Antibody substitutions against ribosomal protein bS20

The target is bacterial small ribosomal subunit protein bS20.

Target sequence: MAIHKSAGKRMRQNETRRLRNRHVKTSIKTMVKKVREAAQEKNEAKAKEVLARVIPLVDKAASQGVIHWRNRSRKISRLTKLVNAMGAKN

Starting antibody Fv, with heavy and light chains each numbered sequentially: VH: QVQLVQSGAEVKKPGASVKVSCKGSGYTFTDGIIHWVRQAPGQRLEWIGEIYPLIESAKYNQKFKGRVTLTVDISASTAYMELSSLRSEDTAVYYCAREDLDSDSVLGMDIWGQGTLVTVSS VL: DVVMTQSPLSLPVTPGEPASISCRSSQSLLFGDGNIYLNWYLQKPGQSPQLLIYGASNRFSGVPDRFSGSGSGTDFTLKISRVEAEDVGVYYCMQFYSPPLTFGQGTKVEIK

Predicted starting complex, target first:
């Protein structure tokens, strides 16, 4: 019964990466929810403020490989359109 | 209909710079990324870089060693590619291409401009 | 950089017969989100490239159903079930899994 050192190391590295990725994804979900909640409250200033904090979080997630860098751009685009629609309802 | 229209052909001497424009119409300019791709005679397509107009964020192919600058004018729905310190091997057709961020799927480059021939000759 | 390798580089075909083009990437193009970052393009003579297949297997809008794509993480295939005269040109695979985006050498399809 011998697990090769490289196989055991690979399993531990995979588990650590999986847990980190889950935490990053959860953080993104939380901040996205805050943007949507501010939009539901019709608080444009708060929505813009929270959006500004989401952008670097999503950028960091992409640089860490948690989300693909194209999906970073798609998330930014969609949240920005949501916030801009609050101001364009005239 | 979605369309990208590029500026006309250019003839340049080595060491000069060229600035190619790409005007988008038929879609909201900030809903797409503008890519730049070139094709030298008889060669494969080569990606130069991309710019996301909404946040003016650019990514570059390191092969160009800082010789390329991508910019946008959102009010004119126009992207620009400037390539400096031109060499004869930069002779190519330069394309812009859009990637639609509003699609349900991740598409990559979906609509291409007509291309701009840049000739660099001594 | 991810290297994209196509075969064959030249593909003469008889109209009405099938054609198959292979593309291999130097690393997997399947991301943890389930997407495959592999596209196929056709460049007809004198024209700009046009998107045929995205995500390895999805036909772009307006692309005839005689075109199909398949592939695993590093091995991809474009098939034309019945080649028509309008299908001539150079076919490229492209990866956009990681920058820089890279293309295959191209496969020139022509009527023999």
């Amino acid at each position: 019964m011998a697990i090769h050192k490289s196989a055991g190391k690979r399993m531990r590295q995979n588990e650590t990466r999986r847990l980190r990725n889950r935490h990053v994804k959860t953080s993104i979900k939380t901040m996205v929810k805050k943007v949507r909640e501010a939009a539901q409250e019709k608080n444009e200033a708060k929505a813009k403020e929270v959006l500004a904090r989401v952008i670097p979080l999503v950028d960091k997630a992409a640089s860490q490989g948690v989300i693909h860098w194209r999906n970073r751009s798609r998330k930014i685009s969609r949240l920005t359109k949501l916030v801009n629609a609050m101001g364009a309802k005239n | 209909q979605v369309q990208l229209v590029q500026s006309g052909a250019e003839v340049k001497k080595p060491g000069a710079s060229v600035k190619v424009s790409c005007k988008g119409s038929g879609y909201t300019f900030t809903d797409g990324i503008i890519h730049w791709v070139r094709q030298a005679p008889g060669q494969r397509l080569e990606w130069i870089g991309e710019i996301y107009p909404l946040i003016e964020s650019a990514k570059y192919n390191q092969k160009f060693k800082g010789r390329v600058t991508l910019t946008v004018d959102i009010s004119a729905s126009t992207a620009y590619m400037e390539l400096s310190s031109l060499r004869s091997e930069d002779t190519a057709v330069y394309y812009c291409a859009r990637e639609d961020l509003d699609s349900d799927s991740v598409l990559g480059m979906d609509i291409w401009g007509q291309g701009t021939l840049v000739t660099v000759s001594s | 950089d991810v290297v994209m390798t196509q075969s064959p580089l030249s593909l003469p075909v008889t109209p009405g017969e099938p054609a198959s083009i292979s593309c291999r990437s130097s690393q997997s193009l399947l991301f943890g989100d389930g997407n495959i970052y592999l596209n196929w393009y056709l460049q007809k003579p004198g024209q700009s490239p046009q998107l045929l297949i995205y995500g390895a297997s999805n036909r772009f809008s307006g692309v005839p159903d005689r075109f199909s794509g398949s592939g695993s993480g590093t091995d991809f295939t474009l098939k034309i079930s019945r080649v028509e005269a309008e299908d001539v040109g150079v076919y490229y695979c492209m990866q956009f899994y990681s920058p820089p985006l890279t293309f295959g050498q191209g496969t020139k399809v022509e009527i023999k």

All structures and binding effects here are predicted by computation, not measured in a laboratory.

In light Y37F/L101Y, the original Tyr37 rests against target His68 and hydrogen-bonds to target Asn71, while light Leu101 touches target Trp69. How should this mutant rank in predicted binding against the incumbent, the best design so far, here the starting antibody? Far below it. No reliable bound structure emerges. Phenylalanine lacks the hydrogen-bonding hydroxyl and tyrosine may crowd the tryptophan, so either substitution could be responsible.

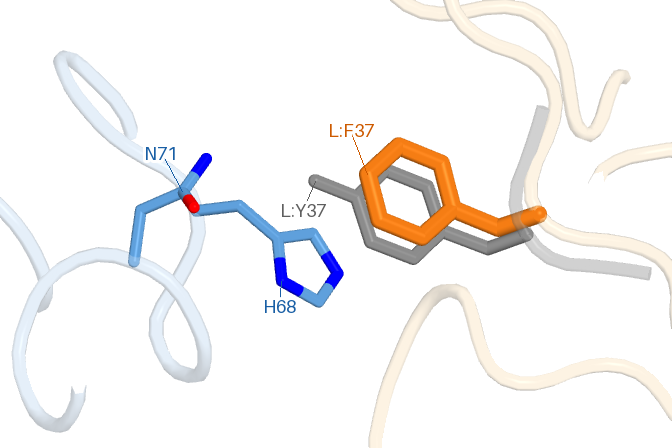
Light Y37F is overlaid on the earlier design's pose near target His68 and Asn71, with the old side chain gray, the new one orange and target residues blue. The close-ups each come from a single predicted structure, whose polar contacts are dashed; the text goes by what most predictions agree on, which may be fewer bonds.

Heavy Val106, in CDR-H3, lies against target Arg70 and Arg74, and light Tyr37 meets target His68 and Asn71. Does heavy V106E with light Y37N raise predicted binding? It doesn't; it lowers it sharply. The mutant cannot be placed with confidence. An acid near arginines looks attractive, but the lost nonpolar and aromatic packing may outweigh any benefit.

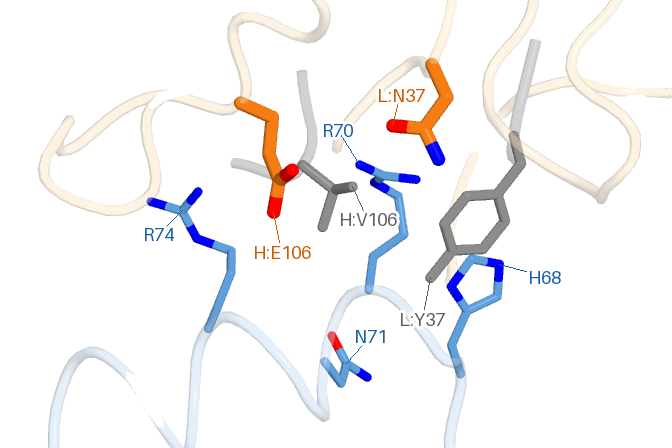
Heavy V106E and light Y37N are shown with target His68, Arg70, Asn71 and Arg74.

Heavy Asp102 forms a salt bridge with target Lys81, and heavy Val106 touches target Arg70 and Arg74. Would heavy D102E/V106I be a predicted gain or loss? Neither one, so the incumbent stays. The longer glutamate keeps its bridge and reaches target Ser77 and Arg78, while isoleucine touches both of valine's partners. Nearby contacts disappear, including the backbone hydrogen bond from heavy Asp104 to target Arg74, perhaps cancelling the additions.

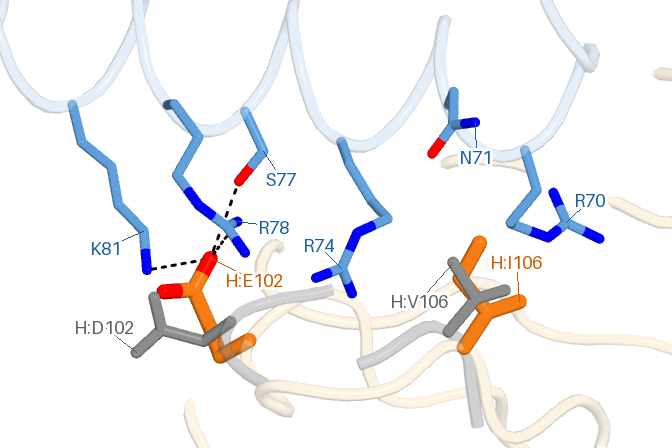
Heavy D102E/V106I is shown with target Arg70, Arg74, Ser77, Arg78 and Lys81.

Heavy Glu50 pairs with target Arg70 and touches target Trp69, while heavy Leu101 lies across target Ser73, Arg74 and Ser77. Is heavy E50D/L101S expected to outperform the incumbent? No, it underperforms. Its binding geometry is uncertain. Both side chains shrink, which could strain the salt bridge and leave part of the target helix uncovered.

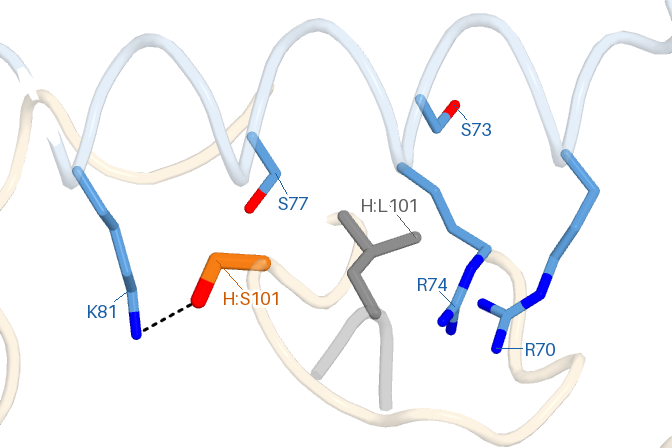
Heavy L101S is shown with target Ser73, Arg74 and Ser77.

Heavy Leu54 touches target Thr80, and light Asp33 hydrogen-bonds to target Asn71. Is the mutant with heavy L54I and light D33E predicted to bind more tightly than the incumbent? No, less tightly. Isoleucine retains the threonine contact, but glutamate finds no lasting partner. Hydrogen bonds from light Tyr37 to target Asn71 and from the light Phe96 backbone to target His68 also vanish, suggesting that the longer acid unsettles this patch.

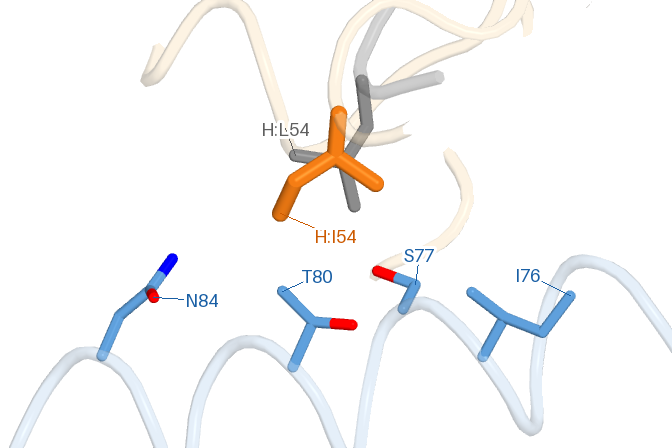
Heavy L54I is shown with target Ile76, Ser77, Thr80 and Asn84.

Heavy Ser57, in CDR-H2, has no stable contact with the target, while light Leu101, in CDR-L3, touches target Trp69. Is heavy S57E with light L101V a predicted gain, a loss or neutral? A gain, and both substitutions carry forward. Heavy Glu57 forms a salt bridge with target Arg72, while the smaller valine loses hold of the tryptophan. The added charge pair is the likelier cause, though it is not tested alone.

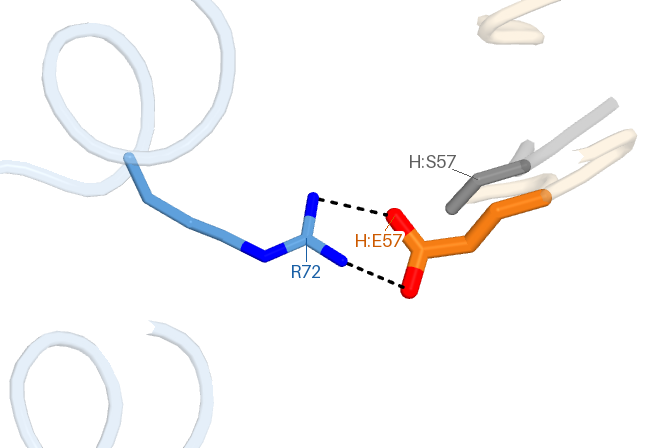
Heavy S57E is shown with target Arg72.

In CDR-H3, heavy Asp104 only grazes target Arg74 and Arg78, and heavy Ser105 bonds to target Arg74 through its backbone. Where should heavy D104E/S105Q rank in predicted binding? Level with the incumbent, which stays. Both new residues make backbone hydrogen bonds to target Arg74. Such bonds need no particular side chain, which may explain the tolerance.

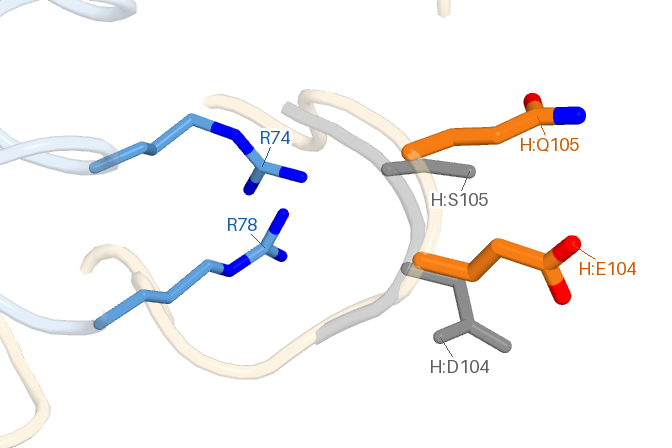
Heavy D104E/S105Q is shown with target Arg74 and Arg78.

Heavy Leu101 covers target Ser73, Arg74 and Ser77, and the heavy Ser103 backbone bonds to target Arg74 and Arg78. Does heavy L101T/S103W raise computed binding? It doesn't; it lowers it greatly. There is no dependable structure to inspect. A short, branched threonine and a bulky tryptophan might together distort the loop that holds these arginines.

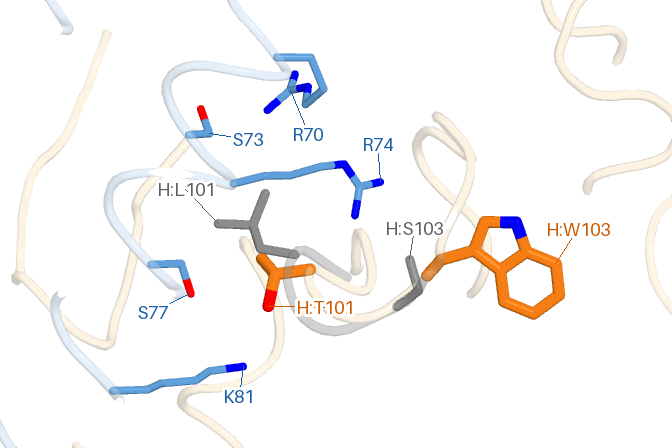
Heavy L101T/S103W is shown with target Ser73, Arg74, Ser77 and Lys81.

Heavy Leu54 meets target Thr80, and light Phe31, in CDR-L1, sits against the target loop at Val66, Ile67 and His68. Would heavy L54Y with light F31W be a gain or a loss in modelled binding? A loss. Tyrosine adds target Asn84 to its contacts, and tryptophan trades target Val66 for Gly65. These contacts do not explain the decline.

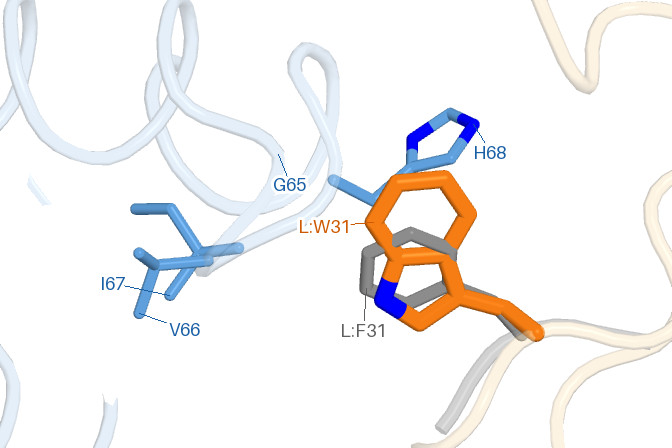
Light F31W is shown with target Gly65, Val66, Ile67 and His68.

The heavy Ser105 backbone bonds to target Arg74, while light Tyr37 engages target His68 and Asn71. Is heavy S105E with light Y37H predicted to outperform the incumbent? No, it falls far short. No trustworthy pose results. Every mutant replacing light Tyr37 has fared this way, which suggests that the tyrosine matters, although each carries another substitution too.

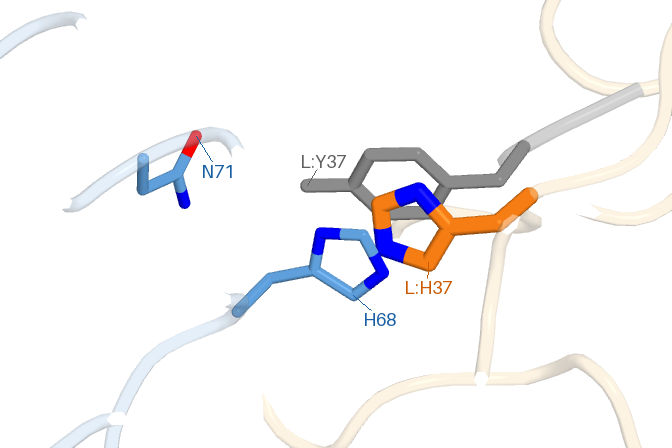
Light Y37H is shown with target His68 and Asn71.

Heavy Asp31, in CDR-H1, forms a salt bridge with target Lys81, as heavy Glu99 does with target Arg70. Is heavy D31L/E99D expected to bind more tightly than the incumbent? No, less tightly. Heavy Asp99 keeps its bridge, while leucine touches target Ser77 and Lys81 without offering a charge. The lost pairing is a plausible cause, despite a new bridge from heavy Asp104 to target Arg78.

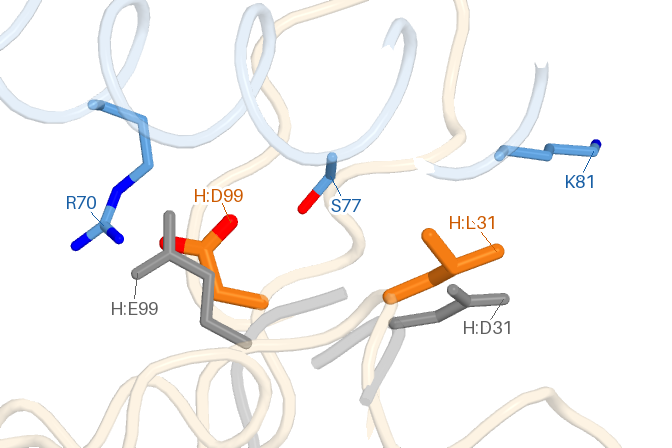
Heavy D31L/E99D is shown with target Arg70, Ser77 and Lys81.

Heavy His35 and Ile55 brush target Arg70 and Arg72 respectively, and heavy Leu101 spans target Ser73, Arg74 and Ser77. Is heavy H35W/I55R/L101S a computed gain, a loss or neutral? A loss. Tryptophan presses against target Arg70, and serine hydrogen-bonds to target Ser77 and, through its backbone, target Arg78. The new arginine touches the target's own Ile55 but sits near target Arg72. Charge repulsion and the missing leucine may both contribute.

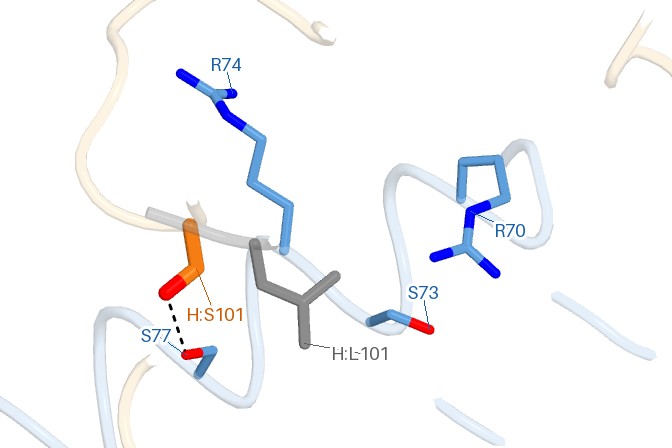
Heavy L101S is shown with target Arg70, Ser73, Arg74 and Ser77.

Heavy Asp31 pairs with target Lys81, and heavy Ile55 just reaches target Arg72. How should heavy D31W/I55E rank in predicted binding? Below the incumbent. Tryptophan touches the lysine but cannot form the salt bridge. Heavy Glu55 pairs with target Arg72 while heavy Glu57 lets go of it, so the mutant seems to sacrifice one bridge and merely relocate another.

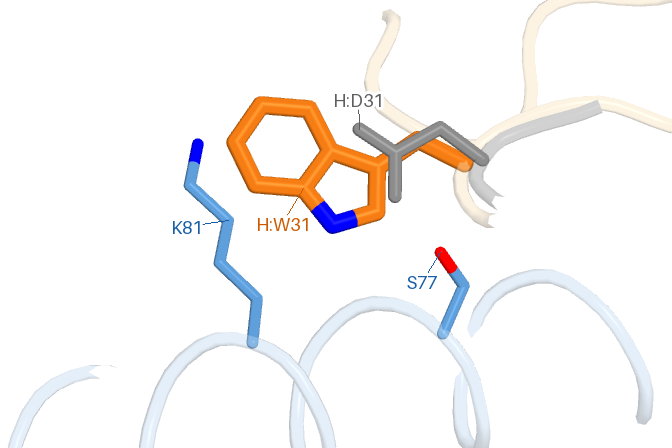
Heavy D31W is shown with target Ser77 and Lys81.

Heavy Glu50 contacts target Trp69 and Arg70, and the heavy Ser103 backbone bonds to target Arg74 and Arg78. Heavy Tyr52 leans on target Ser73 and Ile76 and hydrogen-bonds to the target backbone at Ser73 and Ser77. Does heavy E50Y/Y52H/S103Y raise predicted binding? It doesn't; binding is flat and the incumbent stays. Heavy Tyr50 keeps both neighbours without the salt bridge, heavy His52 touches target Ser77, and heavy Tyr103 retains the bond to target Arg74. Fresh packing by heavy Trp47, Leu54 and Ile55 may offset the lost polar contacts.

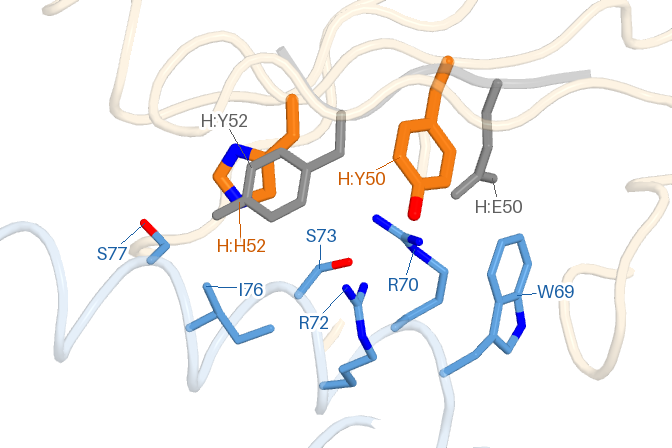
Heavy E50Y/Y52H is shown with target Trp69, Arg70, Ser73, Ile76 and Ser77.

Heavy Tyr52 engages target Ser73, Ile76 and Ser77, and heavy Val106 rests on target Arg70 and Arg74. Would heavy Y52L/V106I be a predicted gain or loss? A gain, and both substitutions join the incumbent. Leucine only skims target Ser73, isoleucine touches target Arg74, and light Tyr37 loses its hydrogen bond. However, heavy Leu54 now reaches target Ser77 and Lys81, so removing the ring may let CDR-H2 settle closer. Neither substitution is isolated, leaving the credit uncertain.

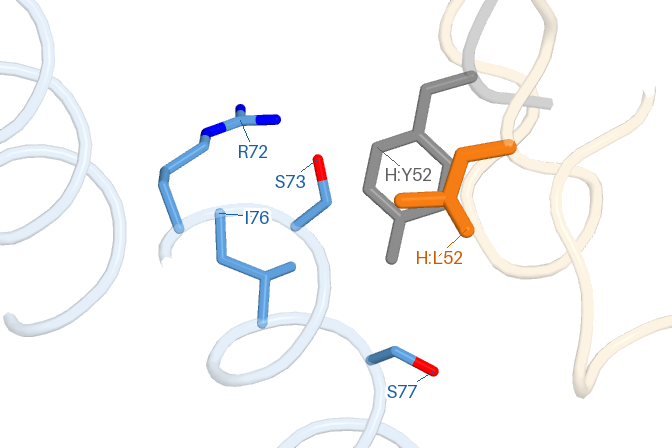
Heavy Y52L is shown with target Arg72, Ser73, Ile76 and Ser77.

Heavy Ile33 sits against target Arg70, light Ile36 has no persistent target contact, and light Ser98 grazes target Trp69. Is heavy I33A with light I36T/S98Q expected to outperform the incumbent? Yes, it does, and all three substitutions are kept. The new residues make little or no contact, but heavy Trp47, Leu52 and Ile55 gain packing against target Trp69, Ser73 and Thr80 respectively. The small alanine may allow a closer fit, though the light substitutions could also act indirectly.

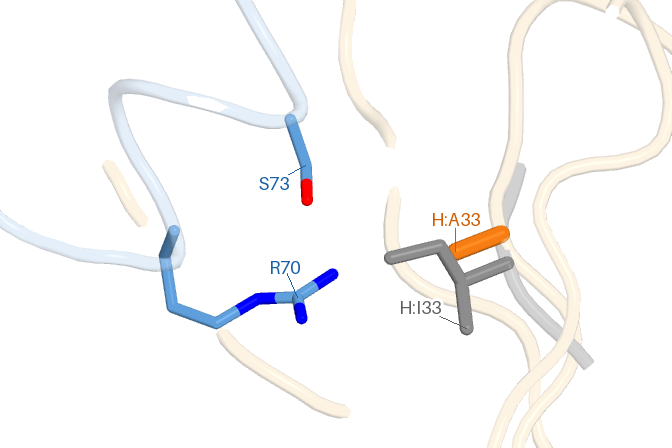
Heavy I33A is shown with target Arg70 and Ser73.

The best design overall carries heavy I33A/Y52L/S57E/V106I and light I36T/S98Q/L101V. It ranks far above the start in predicted binding, and its interface is modelled with confidence.

Final sequence: VH: QVQLVQSGAEVKKPGASVKVSCKGSGYTFTDGAIHWVRQAPGQRLEWIGEILPLIEEAKYNQKFKGRVTLTVDISASTAYMELSSLRSEDTAVYYCAREDLDSDSILGMDIWGQGTLVTVSS VL: DVVMTQSPLSLPVTPGEPASISCRSSQSLLFGDGNTYLNWYLQKPGQSPQLLIYGASNRFSGVPDRFSGSGSGTDFTLKISRVEAEDVGVYYCMQFYQPPVTFGQGTKVEIK

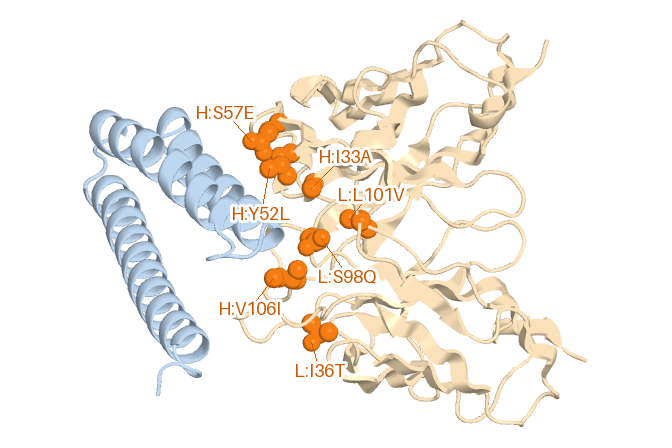
The whole final complex is shown with the target pale blue, the binder pale orange and side chains that differ from the start as orange spheres.

The predictions favor a binder that meets this positively charged surface with well-placed acids: heavy Asp31 for target Lys81, heavy Glu57 for target Arg72, heavy Glu50 and Glu99 for target Arg70, and heavy Asp102 for target Arg78 and Lys81. In CDR-H3 they favor leucine at heavy 101, a branched nonpolar residue at heavy 106, and a backbone positioned to hydrogen-bond with target Arg74 and Arg78.

Around target His68 they favor the aromatic rings of light Phe31 and Tyr37, supported by backbone hydrogen bonds from light Phe96 and Tyr97 and by the short light Asp33 at target Asn71. Target Trp69 is cradled by heavy Trp47 and Lys59 and light Pro99 and Val101. Along the helix, the favored design has aliphatic side chains at heavy 52, 54 and 55 and a small one at heavy 33.

Because the substitutions come in groups, the warnings are inferences. The predictions argue against replacing light Tyr37, putting a small polar residue at heavy 101, removing the acid at heavy 31, or placing positive charge beside target Arg72. Extra bulk and extra contacts alone bring no dependable gain in predicted binding.